Stepwise changes to a minibinder for a ParE-like toxin

The target is a ParE-like toxin domain-containing protein from Nitrospirillum amazonense.

Target sequence: MQSRATKGFWRLYRQLPRNIRKSAKRAYVMWKMDPQYAALHFKRLNTKEPMYSIRVGLHYRALGLFEGDTIYWFWIGTHADYDTLIR

Starting binder sequence: MSEFLKKILENGNNASDVETLIEMEAMELMTEEEEEKFSKMNDEEQRKFMYEIFEREKKKNPGLMDEDLKLQ

Modelled complex:
């Protein structure tokens, strides 16, 4: 599975606190090695679009959209914002 | 392709896996002074700055990210 990060994702990432950026990098590296690693909680969301979520530390999530052979990471933020976004 | 996906993809260049890892590593390697300067840059300046930091640190540590880059 290939991946890319959108410009919008990078803008959100750069605004994160430093400790959360470290957690996001760790999650990304682990996801590339083993997407099924249990602590990542990589899962398909119940949305019309083929959207996937991943945990970033305890309180953050990242969202990707699957198209072709590639997941496009397009969003990262708090789990509270995530709940509002996917409702 | 959904309208939602089209909107997401319209927002600019997409980084490859290798570029993503390099940029993340550069962000970890910045000093606090460099992060302050970085925060005032536009997107193109920020990307260039991240690669400059990575290249500087790669020269100091030629093994920097070798294991991470093998995952690609």
């Amino acid at each position: 599975m290939q991946s890319r990060a959108t410009k919008g994702f990078w803008r959100l990432y750069r605004q994160l606190p430093r400790n959360i950026r470290k957690s996001a990098k760790r999650a990304y590296v682990m996801w590339k090695m083993d997407p099924q690693y249990a602590a990542l909680h990589f899962k398909r969301l119940n949305t019309k679009e083929p959207m996937y979520s991943i945990r970033v530390g305890l309180h953050y999530r990242a969202l990707g959209l699957f198209e072709g052979d590639t997941i496009y990471w397009f969003w990262i933020g708090t789990h509270a914002d995530y709940d509002t976004l996917i409702r | 392709m959904s309208e939602f996906l089209k909107k997401i993809l319209e927002n600019g260049n997409n980084a490859s896996d290798v570029e993503t890892l390099i940029e993340m590593e550069a962000m970890e390697l910045m000093t606090e002074e460099e992060e302050e300067k970085f925060s005032k840059m536009n997107d193109e300046e920020q990307r260039k700055f991240m690669y400059e930091i990575f290249e500087r640190e790669k020269k100091k540590n030629p093994g920097l990210m070798d294991e991470d880059l093998k995952l690609q």

All structures and outcomes described here are computed predictions, not laboratory measurements.

Step 1. What happens with arginine in place of Leu21 and lysine in place of Glu25, both in the binder's second helix?

Result: Predicted binding is unchanged, and the starting design stays. Leu21 rests against the target's Tyr28, which arginine only grazes. Glu25 forms a salt bridge with the target's Lys25, whereas lysine sets like charges side by side. Both look unfavorable, so the contacts do not explain the tolerance.

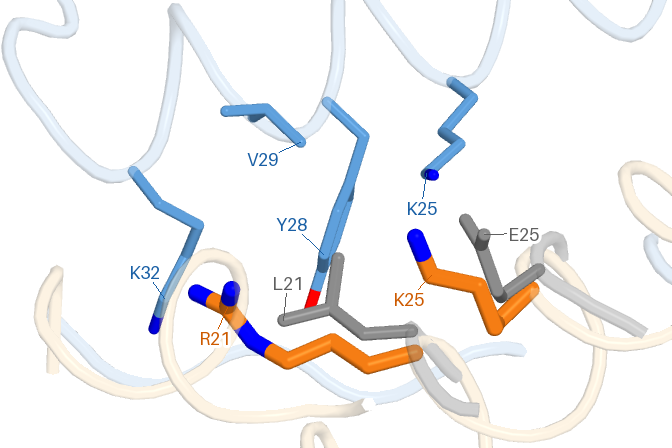
Arginine in place of Leu21 and lysine in place of Glu25 near target Lys25, Tyr28, Val29 and Lys32, with old side chains gray, new ones orange and target residues blue. Dashes in these pictures mark polar contacts in a single prediction; the text follows the consensus of the predictions, so the two can differ.

Step 2. What about serine in place of Asn13 and aspartate in place of Ser16, in the loop between the binder's first two helices?

Result: Expected affinity stays about level, and neither change is kept. Before and after, these positions only brush the target's stretch from Ser3 to Lys7, probably leaving little to gain or lose.

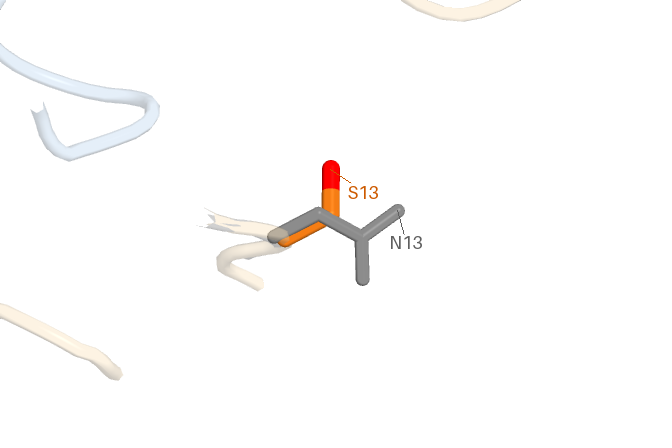
Serine in place of Asn13, with no target residue close enough to draw.

Step 3. How does aspartate in place of Asn11 fare in the same loop?

Result: It leaves predicted binding unchanged and is set aside. Asn11 has no consistent partner, while aspartate lies against the target's Lys7 and hydrogen-bonds to the backbone of its Gly8. Added contacts need not bring a net gain, perhaps because polar groups must shed water to make them.

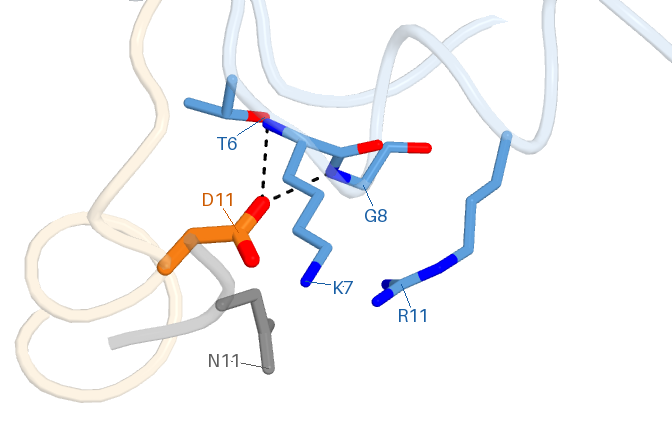
Aspartate in place of Asn11, near target Thr6, Lys7, Gly8 and Arg11.

Step 4. What does valine in place of Ala15 do, further along the binder's loop?

Result: The complex is predicted to be about as stable as before, so alanine stays. Either residue makes a backbone-to-backbone hydrogen bond with the target's Ala5, and valine's extra carbons find no new contact.

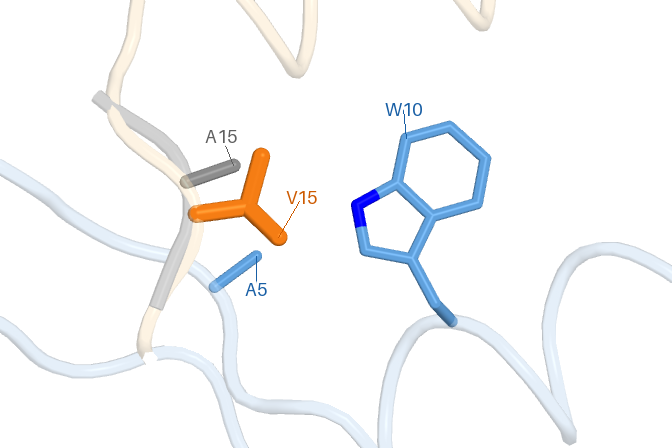
Valine in place of Ala15, near target Ala5 and Trp10.

Step 5. What follows from asparagine in place of Asp43, in the binder's fourth helix?

Result: The change is predicted to destabilize the complex and is dropped. Asp43 forms salt bridges with the target's Lys7, Arg11 and Arg14. Asparagine is similar in size but neutral, which suggests that this positive patch favors a negative partner. The variant cannot be placed reliably on the target, so its contacts are unknown.

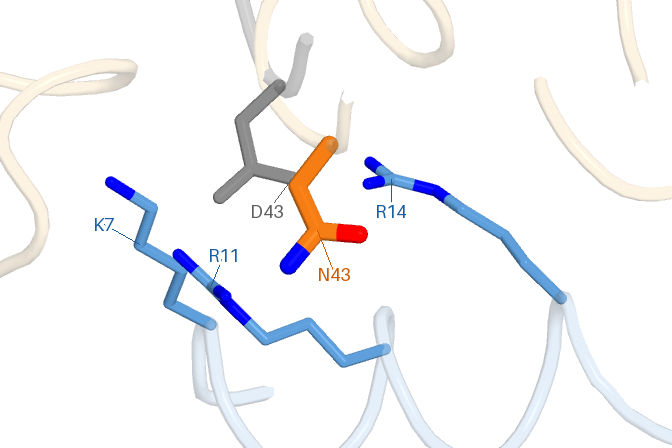
Asparagine in place of Asp43, overlaid on the earlier design's pose near target Lys7, Arg11 and Arg14.

Step 6. What about glutamate in place of Phe38 in the binder's third helix, with arginine in place of Leu71 in its fifth?

Result: Predicted binding is unchanged, and the pair is not kept. Phe38 lies against the target's Arg14, and glutamate trades that packing for a salt bridge, possibly an even exchange. The new arginine settles against the target's Met33, which leucine only skims.

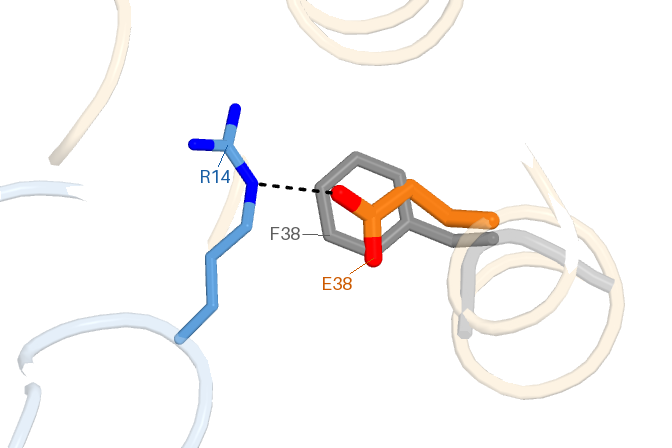
Glutamate in place of Phe38, beside target Arg14.

Step 7. How does the binder's loop respond to lysine in place of Ala15?

Result: No real shift in affinity is expected, and the starting design remains the best design so far. Lysine keeps the backbone bond to the target's Ala5 and reaches its Trp10, but this extra packing brings no evident benefit.

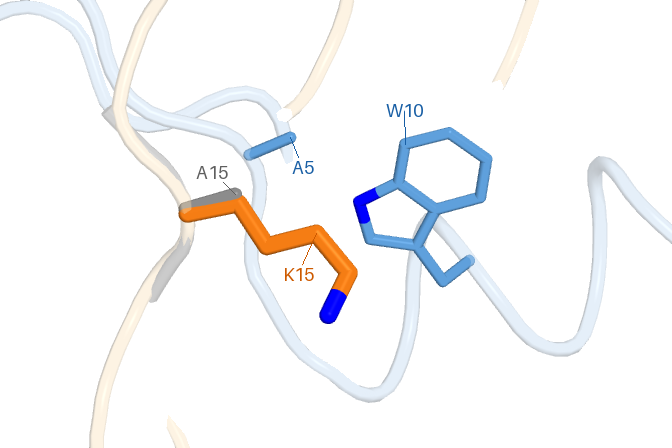
Lysine in place of Ala15, near target Ala5 and Trp10.

Step 8. What happens with proline in place of Asp17, at the start of the binder's second helix?

Result: Proline is predicted to stabilize the complex and is carried forward. Asp17 hydrogen-bonds to the target's Ser3 and Tyr28 and forms a salt bridge with its Lys32. Proline gives up those bonds but still rests against Ser3 and Lys32, and the binder's Met24 gains contact with the target's Phe9. Proline often suits the first turn of a helix, so a stiffer backbone may outweigh the lost bonds.

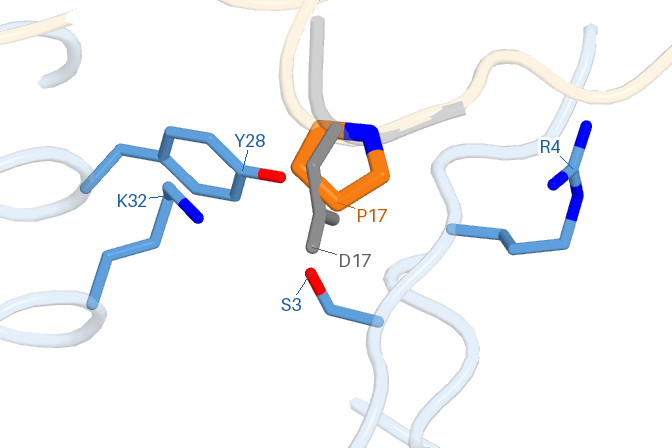
Proline in place of Asp17, near target Ser3, Arg4, Tyr28 and Lys32.

Step 9. What does leucine in place of Glu23 do in that same helix?

Result: Predicted binding is unchanged from the Pro17 design, so glutamate stays. Both side chains lean on the target's Trp10. The binder's Thr20 and Met24 also gain contact with that ring, yet a more hydrophobic position 23 shows no advantage.

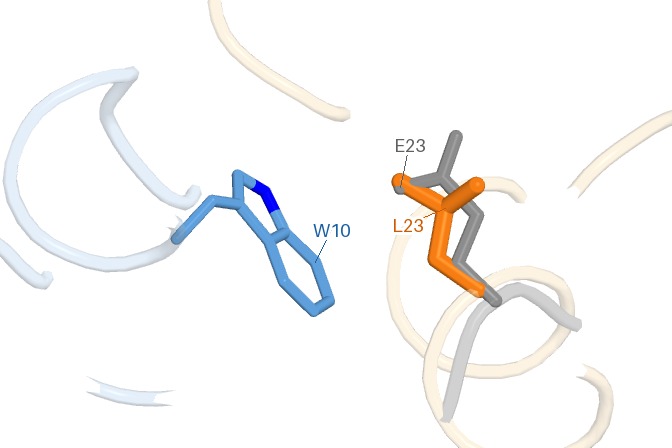
Leucine in place of Glu23, beside target Trp10.

Step 10. What about asparagine in place of Leu9, in the binder's first helix?

Result: Expected affinity is much the same, and leucine is retained. Leu9 sits against the target's Tyr72, while asparagine only grazes that residue and Thr6. The binder's Ile8 picks up contact with the target's Thr6, which may compensate.

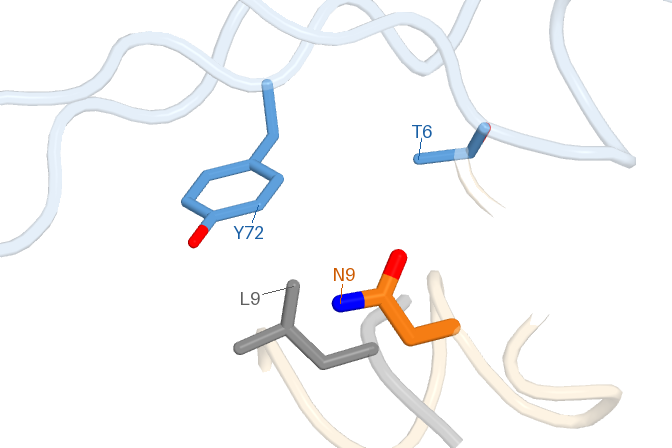
Asparagine in place of Leu9, near target Thr6 and Tyr72.

Step 11. How does serine in place of Ala15 fare in the binder's loop?

Result: It is expected to enhance affinity and joins Pro17 in the best design so far. Serine preserves the backbone bond to the target's Ala5 and adds a hydrogen bond to its Trp10, while the binder's Thr20 and Met24 gain packing against that ring. Alanine, valine and lysine all lack this hydrogen bond, so the small hydroxyl side chain is a plausible source of the gain.

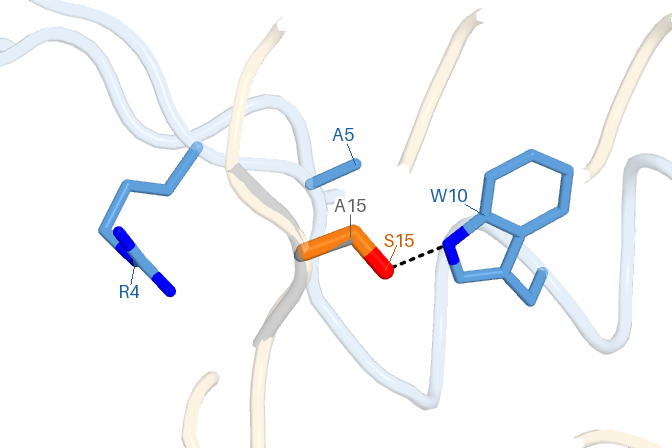
Serine in place of Ala15, near target Arg4, Ala5 and Trp10.

Step 12. What follows from valine in place of Ser15 in the binder's loop, with tryptophan in place of Glu28 in its second helix?

Result: Predicted binding is greatly reduced, and both are discarded. Valine cannot make serine's hydrogen bond to the target's Trp10. Glu28, whose backbone bonds to the target's Arg18, gives way to a bulky neutral ring beside a positive surface. Valine matches alanine in step 4, which casts suspicion on tryptophan, but the changes are not separated here and no dependable arrangement of the complex emerges.

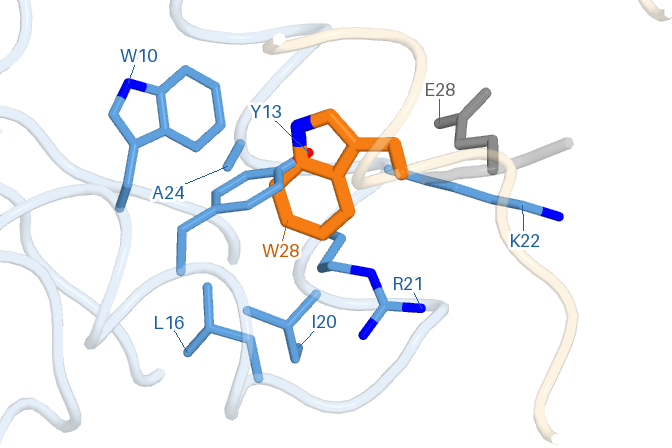
Tryptophan in place of Glu28, overlaid on the earlier design's pose near target residues including Trp10, Tyr13, Arg21 and Lys22.

Step 13. What does glutamine in place of Phe4 do in the binder's first helix?

Result: It is expected to reduce affinity, so phenylalanine stays. Phe4 nestles among the target's Glu49, Met51, Leu65 and Phe74, whereas glutamine finds no lasting contact. The binder's Ser2 and Leu5 also lose their hold on the target's Glu67. This mostly hydrophobic patch appears to favor a large nonpolar side chain.

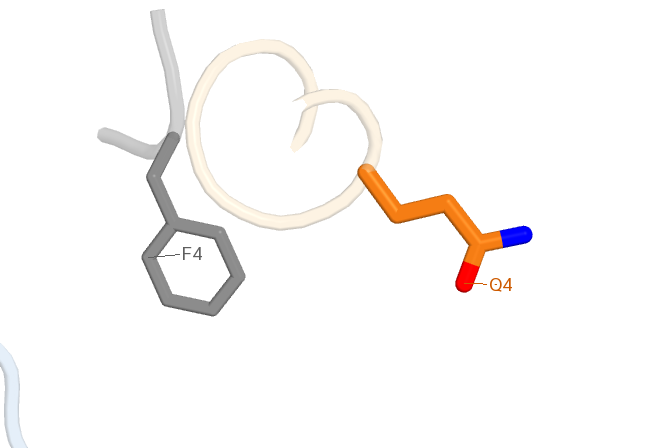
Glutamine in place of Phe4, with the old binder overlaid on the new pose and no target residue close enough to draw.

Step 14. What about alanine in place of Leu9, in the same helix?

Result: Alanine is predicted to destabilize the complex and is not kept. It hardly reaches leucine's partner, the target's Tyr72, and hydrogen bonds disappear from binder Ser2 to target Glu67 and from binder Asn14 to target Arg4. Since asparagine is tolerated in step 10, albeit in an earlier design, size may matter more here than hydrophobicity.

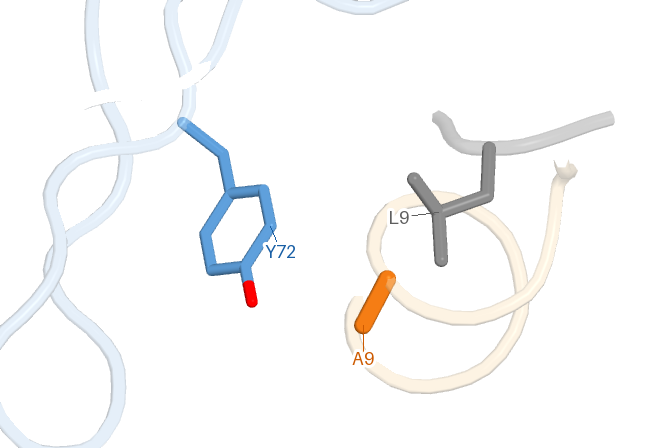
Alanine in place of Leu9 near target Tyr72, with the old binder overlaid on the new pose.

Step 15. What happens with aspartate in place of Ser16 in the binder's loop and glutamine in place of Phe38 in its third helix?

Result: Predicted binding is greatly improved, and both enter the best design so far. Aspartate, like serine, only brushes the target's Ser3 and Arg4, and glutamine makes less contact with the target's Arg14 than phenylalanine does. Elsewhere, binder Ser15 and Met27 gain packing against target Trp10, and binder Glu28 against target Lys22. Binder Glu23 loses a hydrogen bond to target Trp10, and binder Asp43 its salt bridge to target Lys7.

Added negative charge may suit this positive surface, but the contacts do not clearly explain so large a gain. Neither change can be credited alone, and Asp16 brings no gain as part of the pair in step 2.

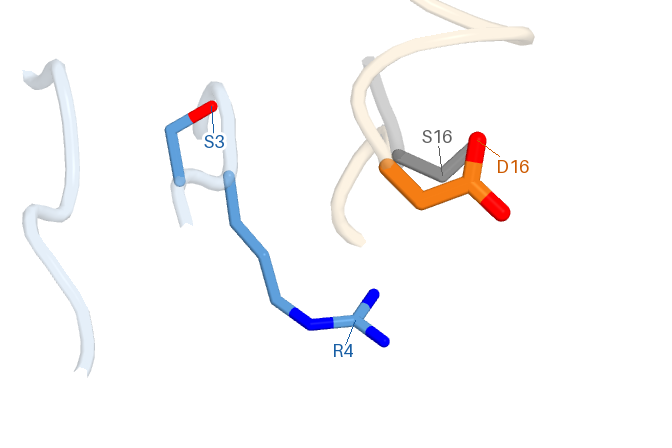
Aspartate in place of Ser16, near target Ser3 and Arg4.

Step 16. How does the binder fare with aspartate in place of Asn11 in its loop and arginine in place of Glu35 in its third helix?

Result: The pair is expected to reduce affinity and is dropped. Position 11 has no regular partner either way. Glu35 forms salt bridges with the target's Arg18 and Arg21, while arginine brings positive charge up to Arg21. Binder Glu28 switches from target Lys25 to those arginines. As Asp11 alone makes no difference in step 3, the charge reversal is the likelier cause.

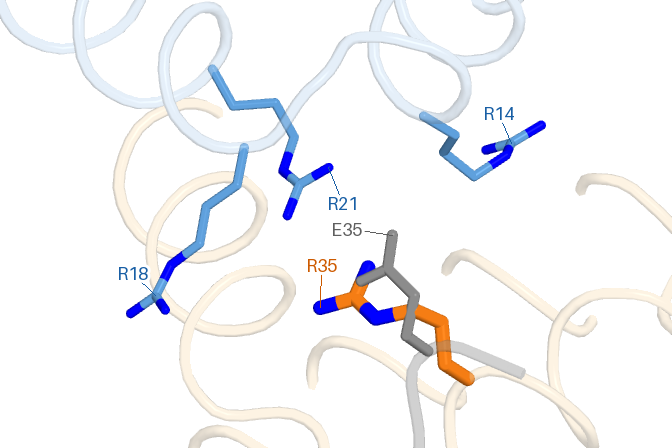
Arginine in place of Glu35, near target Arg14, Arg18 and Arg21.

Step 17. What about serine in place of Asn14 in the binder's loop, with glutamate in place of Met27 in its second helix?

Result: Together they are predicted to destabilize the complex severely, and neither is kept. Serine retains asparagine's contact with the target's Arg4 and adds hydrogen bonds to it. Met27 spans the target's Trp10, Tyr13, Arg14 and Arg21, whereas glutamate packs only against Tyr13 and forms a salt bridge with Arg14. Binder Leu9 also loses its packing against target Tyr72. Losing methionine's broad nonpolar contact may outweigh the new polar bonds, though neither change is tested alone.

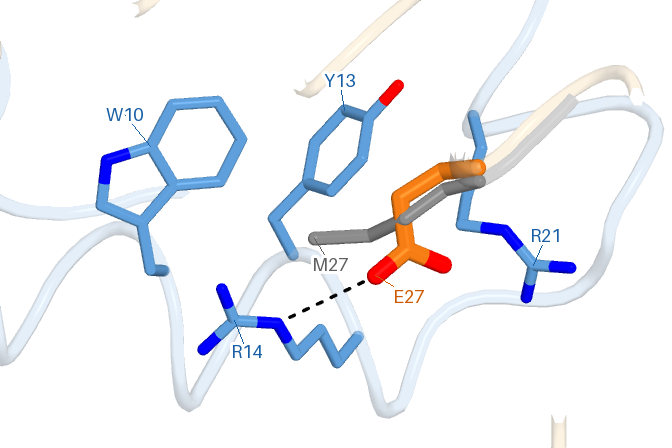
Glutamate in place of Met27, near target Trp10, Tyr13, Arg14 and Arg21.

Which design is best overall? It is the one from step 15, carrying Ser15, Asp16, Pro17 and Gln38, and its predicted binding is greatly improved over the start.

Final binder sequence: MSEFLKKILENGNNSDPVETLIEMEAMELMTEEEEEKQSKMNDEEQRKFMYEIFEREKKKNPGLMDEDLKLQ

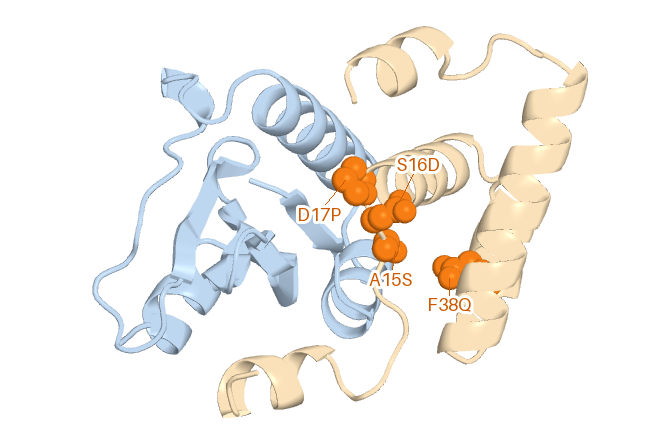
The whole final complex, with the target pale blue, the binder pale orange and side chains that differ from the start as orange spheres.

What does this target want from a binder? The predictions favor nonpolar packing bordered by acidic side chains. In the binder's first helix, Phe4, Leu5 and Ile8 cover the patch around target Leu65 and Phe74, and position 9 does better with something larger than alanine. In the second helix, Met24 and Met27 lie against target Trp10 and Tyr13, with Thr20 and Leu21 against target Tyr28. Binder Glu35 and Asp43 supply negative charge to the target's Arg11, Arg14, Arg18 and Arg21.

On the binder, the predictions also favor serine at 15 to hydrogen-bond with target Trp10, proline at 17 to begin the helix, and Asp16 together with Gln38. They argue against making Phe4 polar, trimming Leu9 to alanine or neutralizing Asp43. With less certainty, because these changes come in pairs, they also disfavor positive charge at 35, glutamate at 27 and a bulky ring at 28.